# Nanobody recognition of a DUF3782 domain-containing protein

A helical arginine was the most distinctive residue of the target site, receiving backbone hydrogen bonds from both CDR1 and CDR3 of the starting nanobody. The target was a DUF3782 domain-containing protein from the TACK group, or possibly one domain of it.

Target sequence: MLKRLDRHEEQLVKLREDMNRGFELIERRISALGARWGLQTEKAFREGLKGILEKEFGVKIERWIEKDKEGMVYDHPSDVELDVVKDGKTMLIEVSSHVKASDIPIFRRKAEFYEKVTGVRADRLVIVTPYADDRALEMAKEFGIEIYTKV

Starting nanobody: QLQLVESGGGLVQAGGSMRLSCAASGTISDYSMGWHRQAPGKQRELVARIGIVTTDYDDSVKGRFTISRDNTKNTVYLQMNSLKVEDTAVYYCAAAKRWFRARDPEDYDYWGQGTQVTVSS

Numbering ran sequentially along each chain, without an antibody scheme. All complexes were predicted, and effects on binding were computed from them rather than measured.

At the start, that arginine, target R108, bonded to the backbone of binder D30, K97 and R98. Binder I52, V53 and T54 in CDR2 hydrogen-bonded to target E112, while binder W99 in CDR3 lay against target A111, R124, L125, G144 and I145. Each candidate was made from, and compared with, the best design so far, termed the baseline.

## 1. I52->L and F100->N

With I52->L and F100->N introduced, predicted affinity rose. In CDR2, isoleucine had rested against target R108, R109 and E112. Leucine, which branches further from the backbone, shifted that packing to P105, R108 and R109 while keeping the backbone hydrogen bond to E112. In CDR3, phenylalanine had leaned on target R121, whereas asparagine found no lasting partner.

Elsewhere, binder T54 gained packing against target E112, and binder W99 against target R108 and A122, although W99 lost its hydrogen bond to A122. Binder Y31 let go of target E142 and F143. The nanobody may have settled into a better fit, but neither edit could be credited alone. Both entered the baseline.

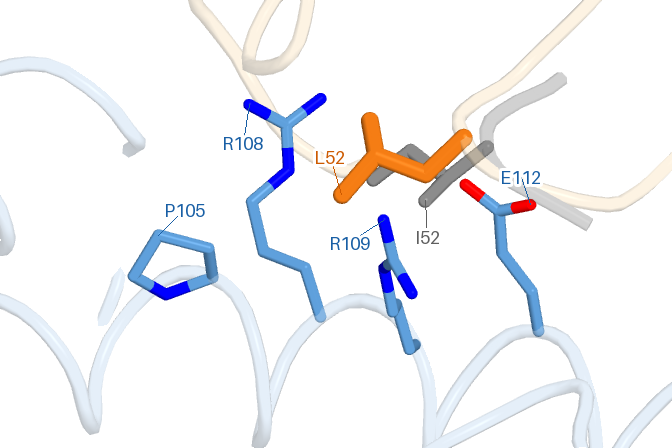
I52->L beside target P105, R108, R109 and E112, with the old side chain gray, the new one orange and target residues blue. Each close-up shows one of several predicted models, with close polar atoms joined by dashes; a bond that most other predictions lack is treated as absent in the text.

## 2. L52->K, R98->S and R101->N

Introduced together, L52->K, R98->S and R101->N were a large setback for predicted binding. No reliable pose emerged, so only the old contacts offered clues. Lysine put a positive charge where leucine had touched target R108 and R109, plausibly causing repulsion. In CDR3, short polar residues replaced R98, which had packed against target F143, and R101, which had formed a salt bridge with target E115. The baseline was retained.

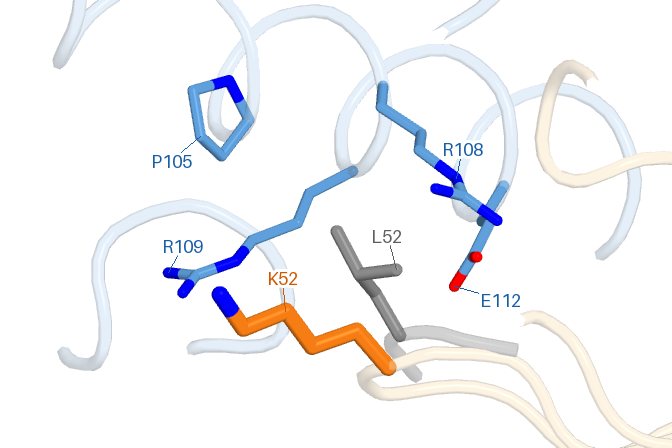
L52->K with target P105, R108, R109 and E112.

## 3. L52->F and V53->L

As a result of L52->F and V53->L, computed affinity decreased sharply. Binder V53 had fitted against target M72, R109 and E112 and, like L52, bonded to E112 through its backbone. Enlarging both neighbours may have pushed CDR2 away from that glutamate, although the new complex was too uncertain to show this. Neither edit was kept.

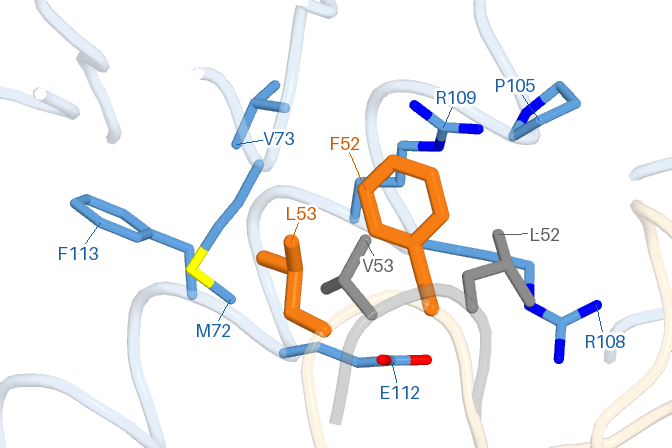
V53->L and L52->F, overlaid on the baseline pose, near target M72, P105, R108, R109 and E112.

## 4. T54->H, K97->Q and R98->V

With T54->H, K97->Q and R98->V in place, predicted affinity fell steeply, and the candidate was dropped. Binder T54 had bonded to target E112 through both backbone and hydroxyl, a compact arrangement that histidine would struggle to copy. In CDR3, K97 had offered its backbone to target R108, and R98 had lain against target F143. The nanobody could no longer be placed with confidence, leaving the contribution of each edit unresolved.

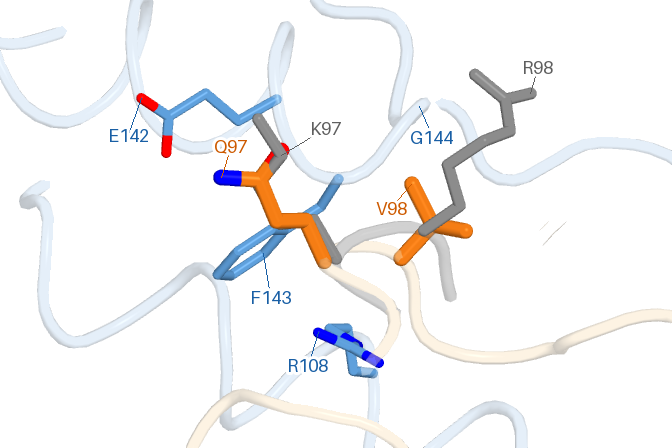
R98->V and K97->Q, superposed on the baseline pose, with target R108, E142, F143 and G144.

## 5. L52->Y, R98->Q and R103->W

The combination of L52->Y, R98->Q and R103->W was a major setback for modelled binding and was not retained. Its binding geometry was uncertain. Binder R103 in CDR3 had sat near target R121, so replacing it should have eased a repulsion. Any such benefit was outweighed, perhaps by tyrosine crowding target P105, R108 and R109, or by the loss of binder R98 from target F143.

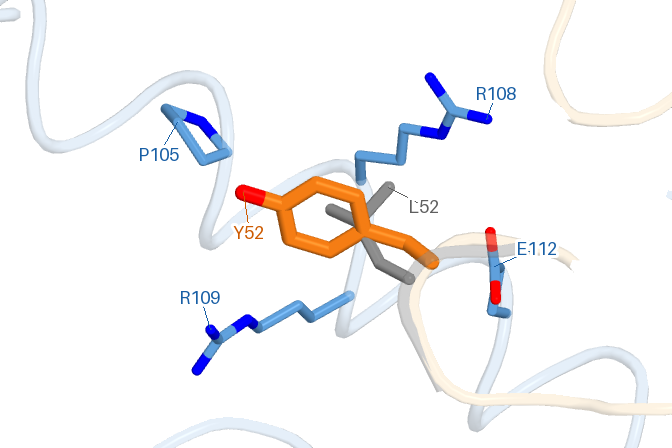
L52->Y among target P105, R108, R109 and E112.

## 6. L52->W, R98->L and W99->L

Following L52->W, R98->L and W99->L, expected affinity decreased greatly. In the baseline, binder W99 spread across target R108, A122, D123, R124, L125, G144 and I145, and hydrogen-bonded to the backbone of F143 and G144. Leucine is hydrophobic but lacks the breadth and the ring NH of an indole. That loss was a plausible cause, as were the added bulk at binder position 52 and the removal of R98, but no dependable pose was available. The baseline stood.

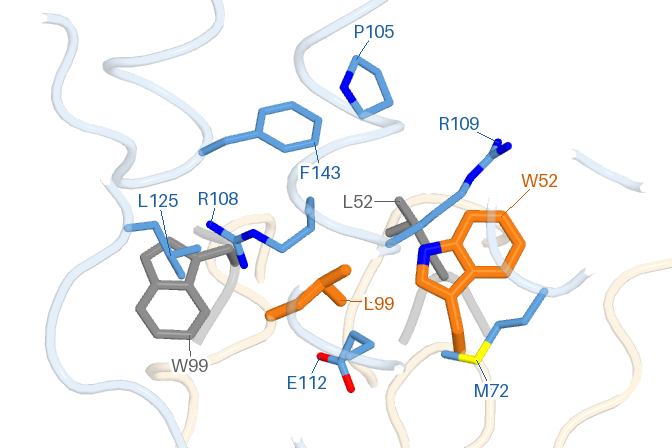
W99->L and L52->W with target P105, R108, R109, E112, L125 and F143.

## 7. S32->R, R98->A and R103->V

With S32->R, R98->A and R103->V introduced, computed affinity fell far below the baseline. Binder S32 in CDR1 had hydrogen-bonded to target R108, and arginine there would bring both bulk and like charge. Alanine also removed most of the side chain that had met target F143, while valine removed a charge near target R121. The resulting interface was poorly defined, and the edits were discarded.

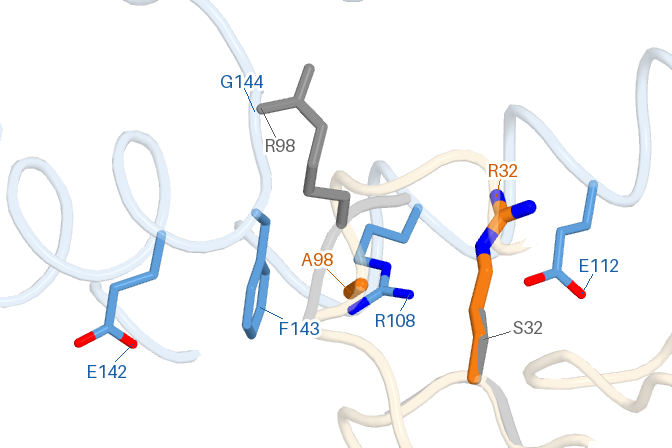
S32->R and R98->A, laid over the baseline pose, near target R108, E112, E142, F143 and G144.

## 8. D30->Y, L52->W and T54->N

Introduced into the baseline, D30->Y, L52->W and T54->N were a severe setback for predicted binding, and no trustworthy pose resulted. Binder D30 in CDR1 had touched target F143 and bonded through its backbone to R108, a bond tyrosine could in principle preserve. In CDR2, tryptophan may have overfilled the space beside target P105 and R109, while asparagine removed the hydroxyl that had engaged E112. The baseline did not change.

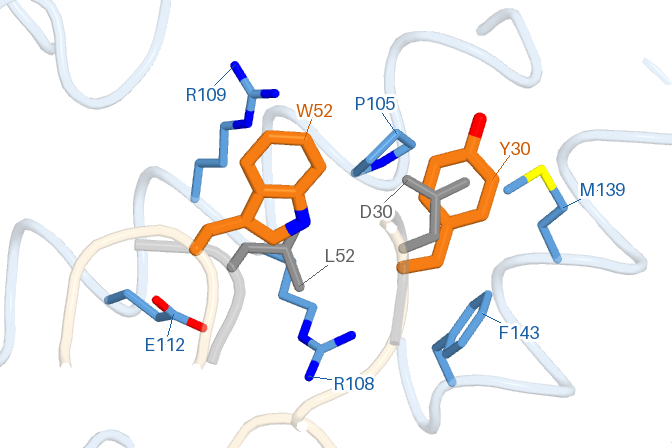
D30->Y and L52->W with target P105, R108, R109, E112, M139 and F143.

## 9. L52->Y and R101->W

As a result of L52->Y and R101->W, modelled affinity decreased sharply. Here the new contacts could be examined. Binder Y52 kept the backbone bond to target E112 and the packing against R109, but lost leucine's contact with P105 and R108, suggesting that the ring fitted the helix less well. Binder W101 lay against target R121, giving up arginine's packing and salt bridge with target E115. Either change could have contributed, and neither was carried forward.

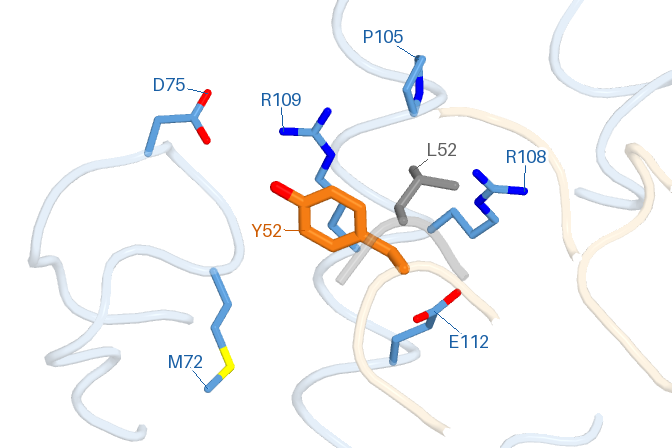
L52->Y beside target M72, D75, P105, R108, R109 and E112.

## 10. A96->Q and W99->V

With A96->Q and W99->V placed in CDR3, predicted affinity fell heavily. Binder A96 had made no persistent target contact, although a larger residue might have disturbed the loop. Valine was probably too small to cover the surface that tryptophan had occupied around target A122, L125 and G144. The pose was too doubtful to confirm either explanation, and the candidate was set aside.

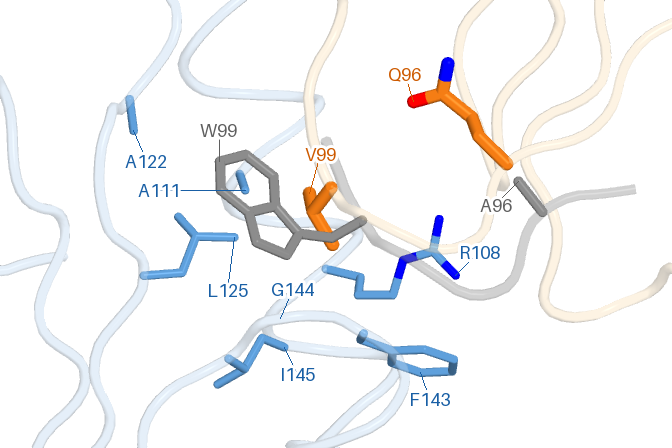
W99->V and A96->Q near target R108, A122, L125, F143, G144 and I145.

## 11. S32->Q and W99->D

Together, S32->Q and W99->D were a large setback for computed binding, leaving no credible binding mode. Glutamine may have been too long to reproduce serine's hydrogen bond to target R108. Aspartate offered a small, charged group where the indole had covered target L125 and I145, and burying such a charge is generally costly. The baseline was kept.

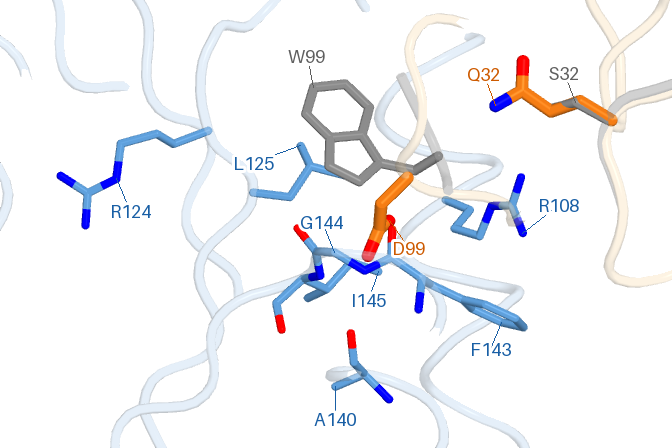
W99->D and S32->Q, overlaid on the baseline pose, with target R108, R124, L125, F143, G144 and I145.

## 12. D30->S and V53->P

After D30->S and V53->P, expected affinity decreased greatly. Proline has no backbone NH, so it could not donate the hydrogen bond that binder V53 had made to target E112, and it may also have bent CDR2. Serine offered less surface than aspartate to target F143. Without a reliable pose these remained inferences, and both edits were dropped.

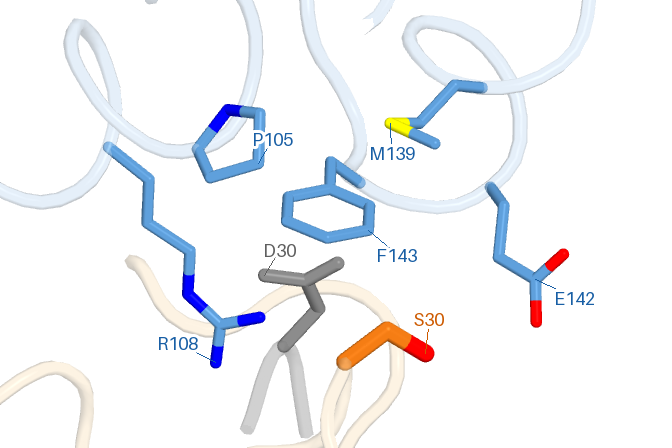
D30->S with target P105, R108, M139, E142 and F143.

## 13. V53->F, T54->H and R101->K

With V53->F, T54->H and R101->K introduced, modelled affinity fell steeply, and the placement of the nanobody became uncertain. Lysine conserved the charge that had paired with target E115. The CDR2 edits were more drastic, putting rings where compact residues had fitted around target M72, R109 and E112, so crowding and loss of the threonine hydroxyl seemed plausible causes. The baseline remained in place.

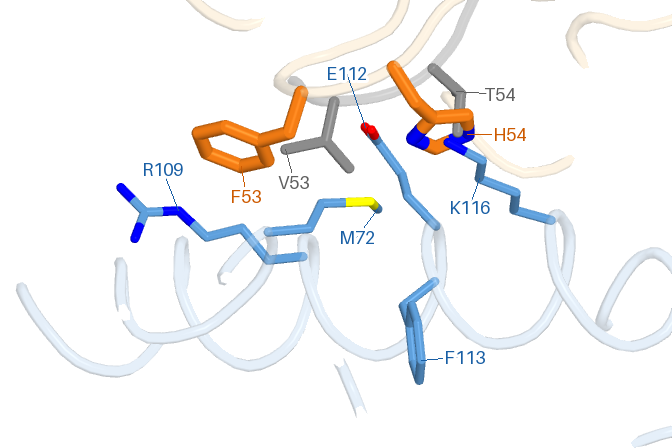
V53->F and T54->H beside target M72, R109, E112, F113 and K116.

## 14. D30->Y, K97->L and A102->G

Introduced together, D30->Y, K97->L and A102->G were an improvement for predicted binding. Binder Y30 kept aspartate's contact with target F143 and extended to P105 and M139. Binder L97 packed against target E142 and F143, where the baseline lysine had not. Both positions retained their backbone bonds to target R108, while binder position 102 made no stable contact before or after.

Fuller coverage of the nonpolar patch around target F143 offered a reasonable explanation, though no edit was isolated. D30->Y had also appeared in candidate 8, suggesting that the loss there depended on its companions. These three edits joined the baseline.

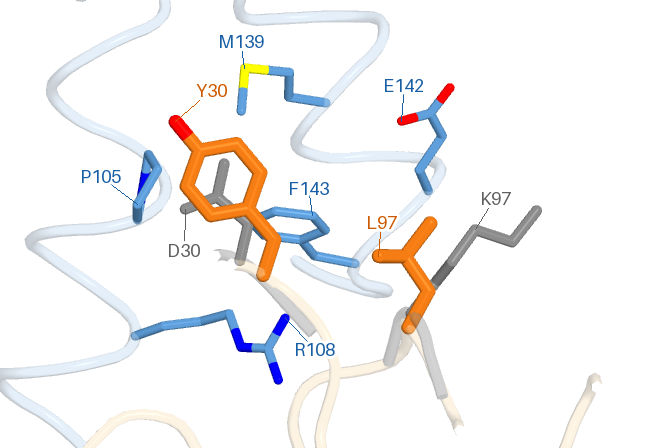
D30->Y and K97->L with target P105, R108, M139, E142 and F143.

## 15. S32->T, R101->A and E106->S

As a result of S32->T, R101->A and E106->S, computed affinity increased, and this candidate became the baseline. Threonine preserved serine's hydrogen bond to target R108. Binder R101 had by now only grazed target R121, whereas alanine bonded to it through the backbone, perhaps helped by the removal of like charge. Binder position 106 in CDR3 had no steady partner in either form, so the contacts did not explain its role. Elsewhere, binder L52 gained packing against target P105, and binder R49 came near the similarly charged target R121.

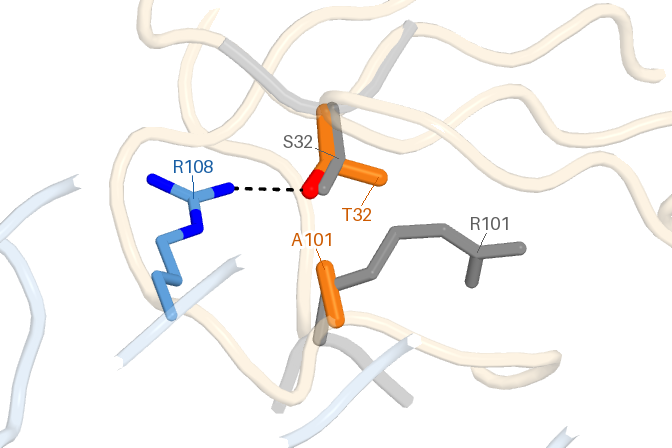
R101->A and S32->T, shown with target R108.

## 16. Y30->F, T32->S and R49->K

With Y30->F, T32->S and R49->K introduced, predicted affinity fell sharply, and no convincing pose was found. Phenylalanine removed the hydroxyl from the ring that had met target P105, M139 and F143. Serine had bonded to target R108 in earlier baselines, and lysine in CDR2 conserved the charge near target R121. The old contacts did not explain so large a loss from such conservative edits, which were not kept.

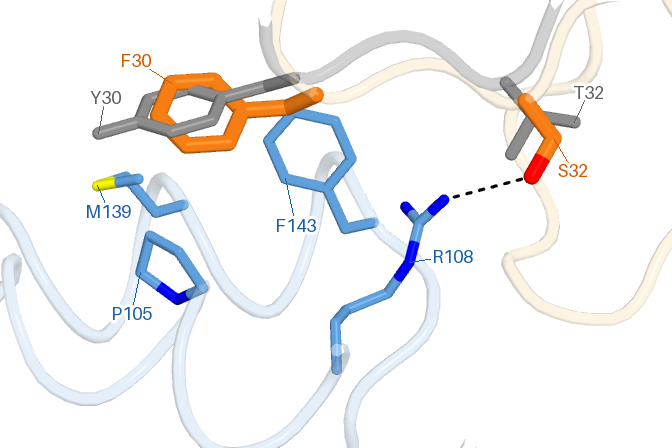
Y30->F and T32->S near target P105, R108, M139 and F143.

## The resulting design and the preferences of the site

Candidate 15 was the best design overall, with predicted binding far better than at the start. It carried D30->Y, S32->T, I52->L, K97->L, F100->N, R101->A, A102->G and E106->S.

Final nanobody: QLQLVESGGGLVQAGGSMRLSCAASGTISYYTMGWHRQAPGKQRELVARIGLVTTDYDDSVKGRFTISRDNTKNTVYLQMNSLKVEDTAVYYCAAALRWNAGRDPSDYDYWGQGTQVTVSS

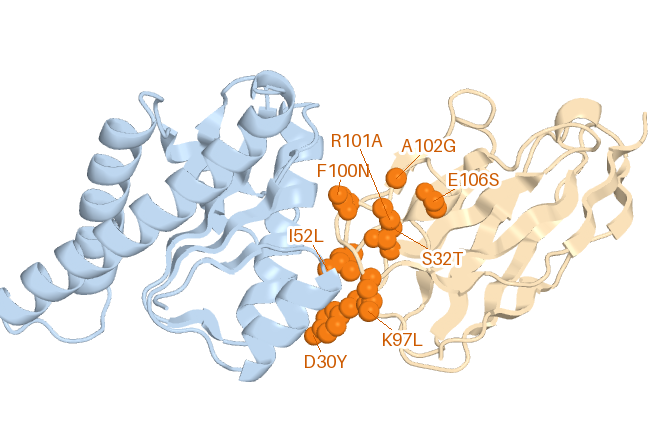
The whole final complex, with the target pale blue, the binder pale orange and side chains differing from the start as orange spheres.

Because edits always came in groups, preferences at single positions remained inferences. The predictions favored hydrogen bonds to target R108 from the backbone of binder positions 30 and 97 and from a small hydroxyl residue at 32. For target E112, they favored a compact CDR2, with leucine at 52, valine at 53 and threonine at 54. Binder Y30, L97 and R98 covered the patch around target F143, binder W99 spanned the surface around target L125 and G144, and alanine at binder position 101 suited the approach to target R121.

The predictions disfavored every candidate that replaced binder W99 or R98, put an aromatic residue or lysine at 52, enlarged 53 or made it proline, removed threonine from 54, or placed a long side chain at 32. They favored preserving these close fits while adding nonpolar surface near target P105, M139 and F143.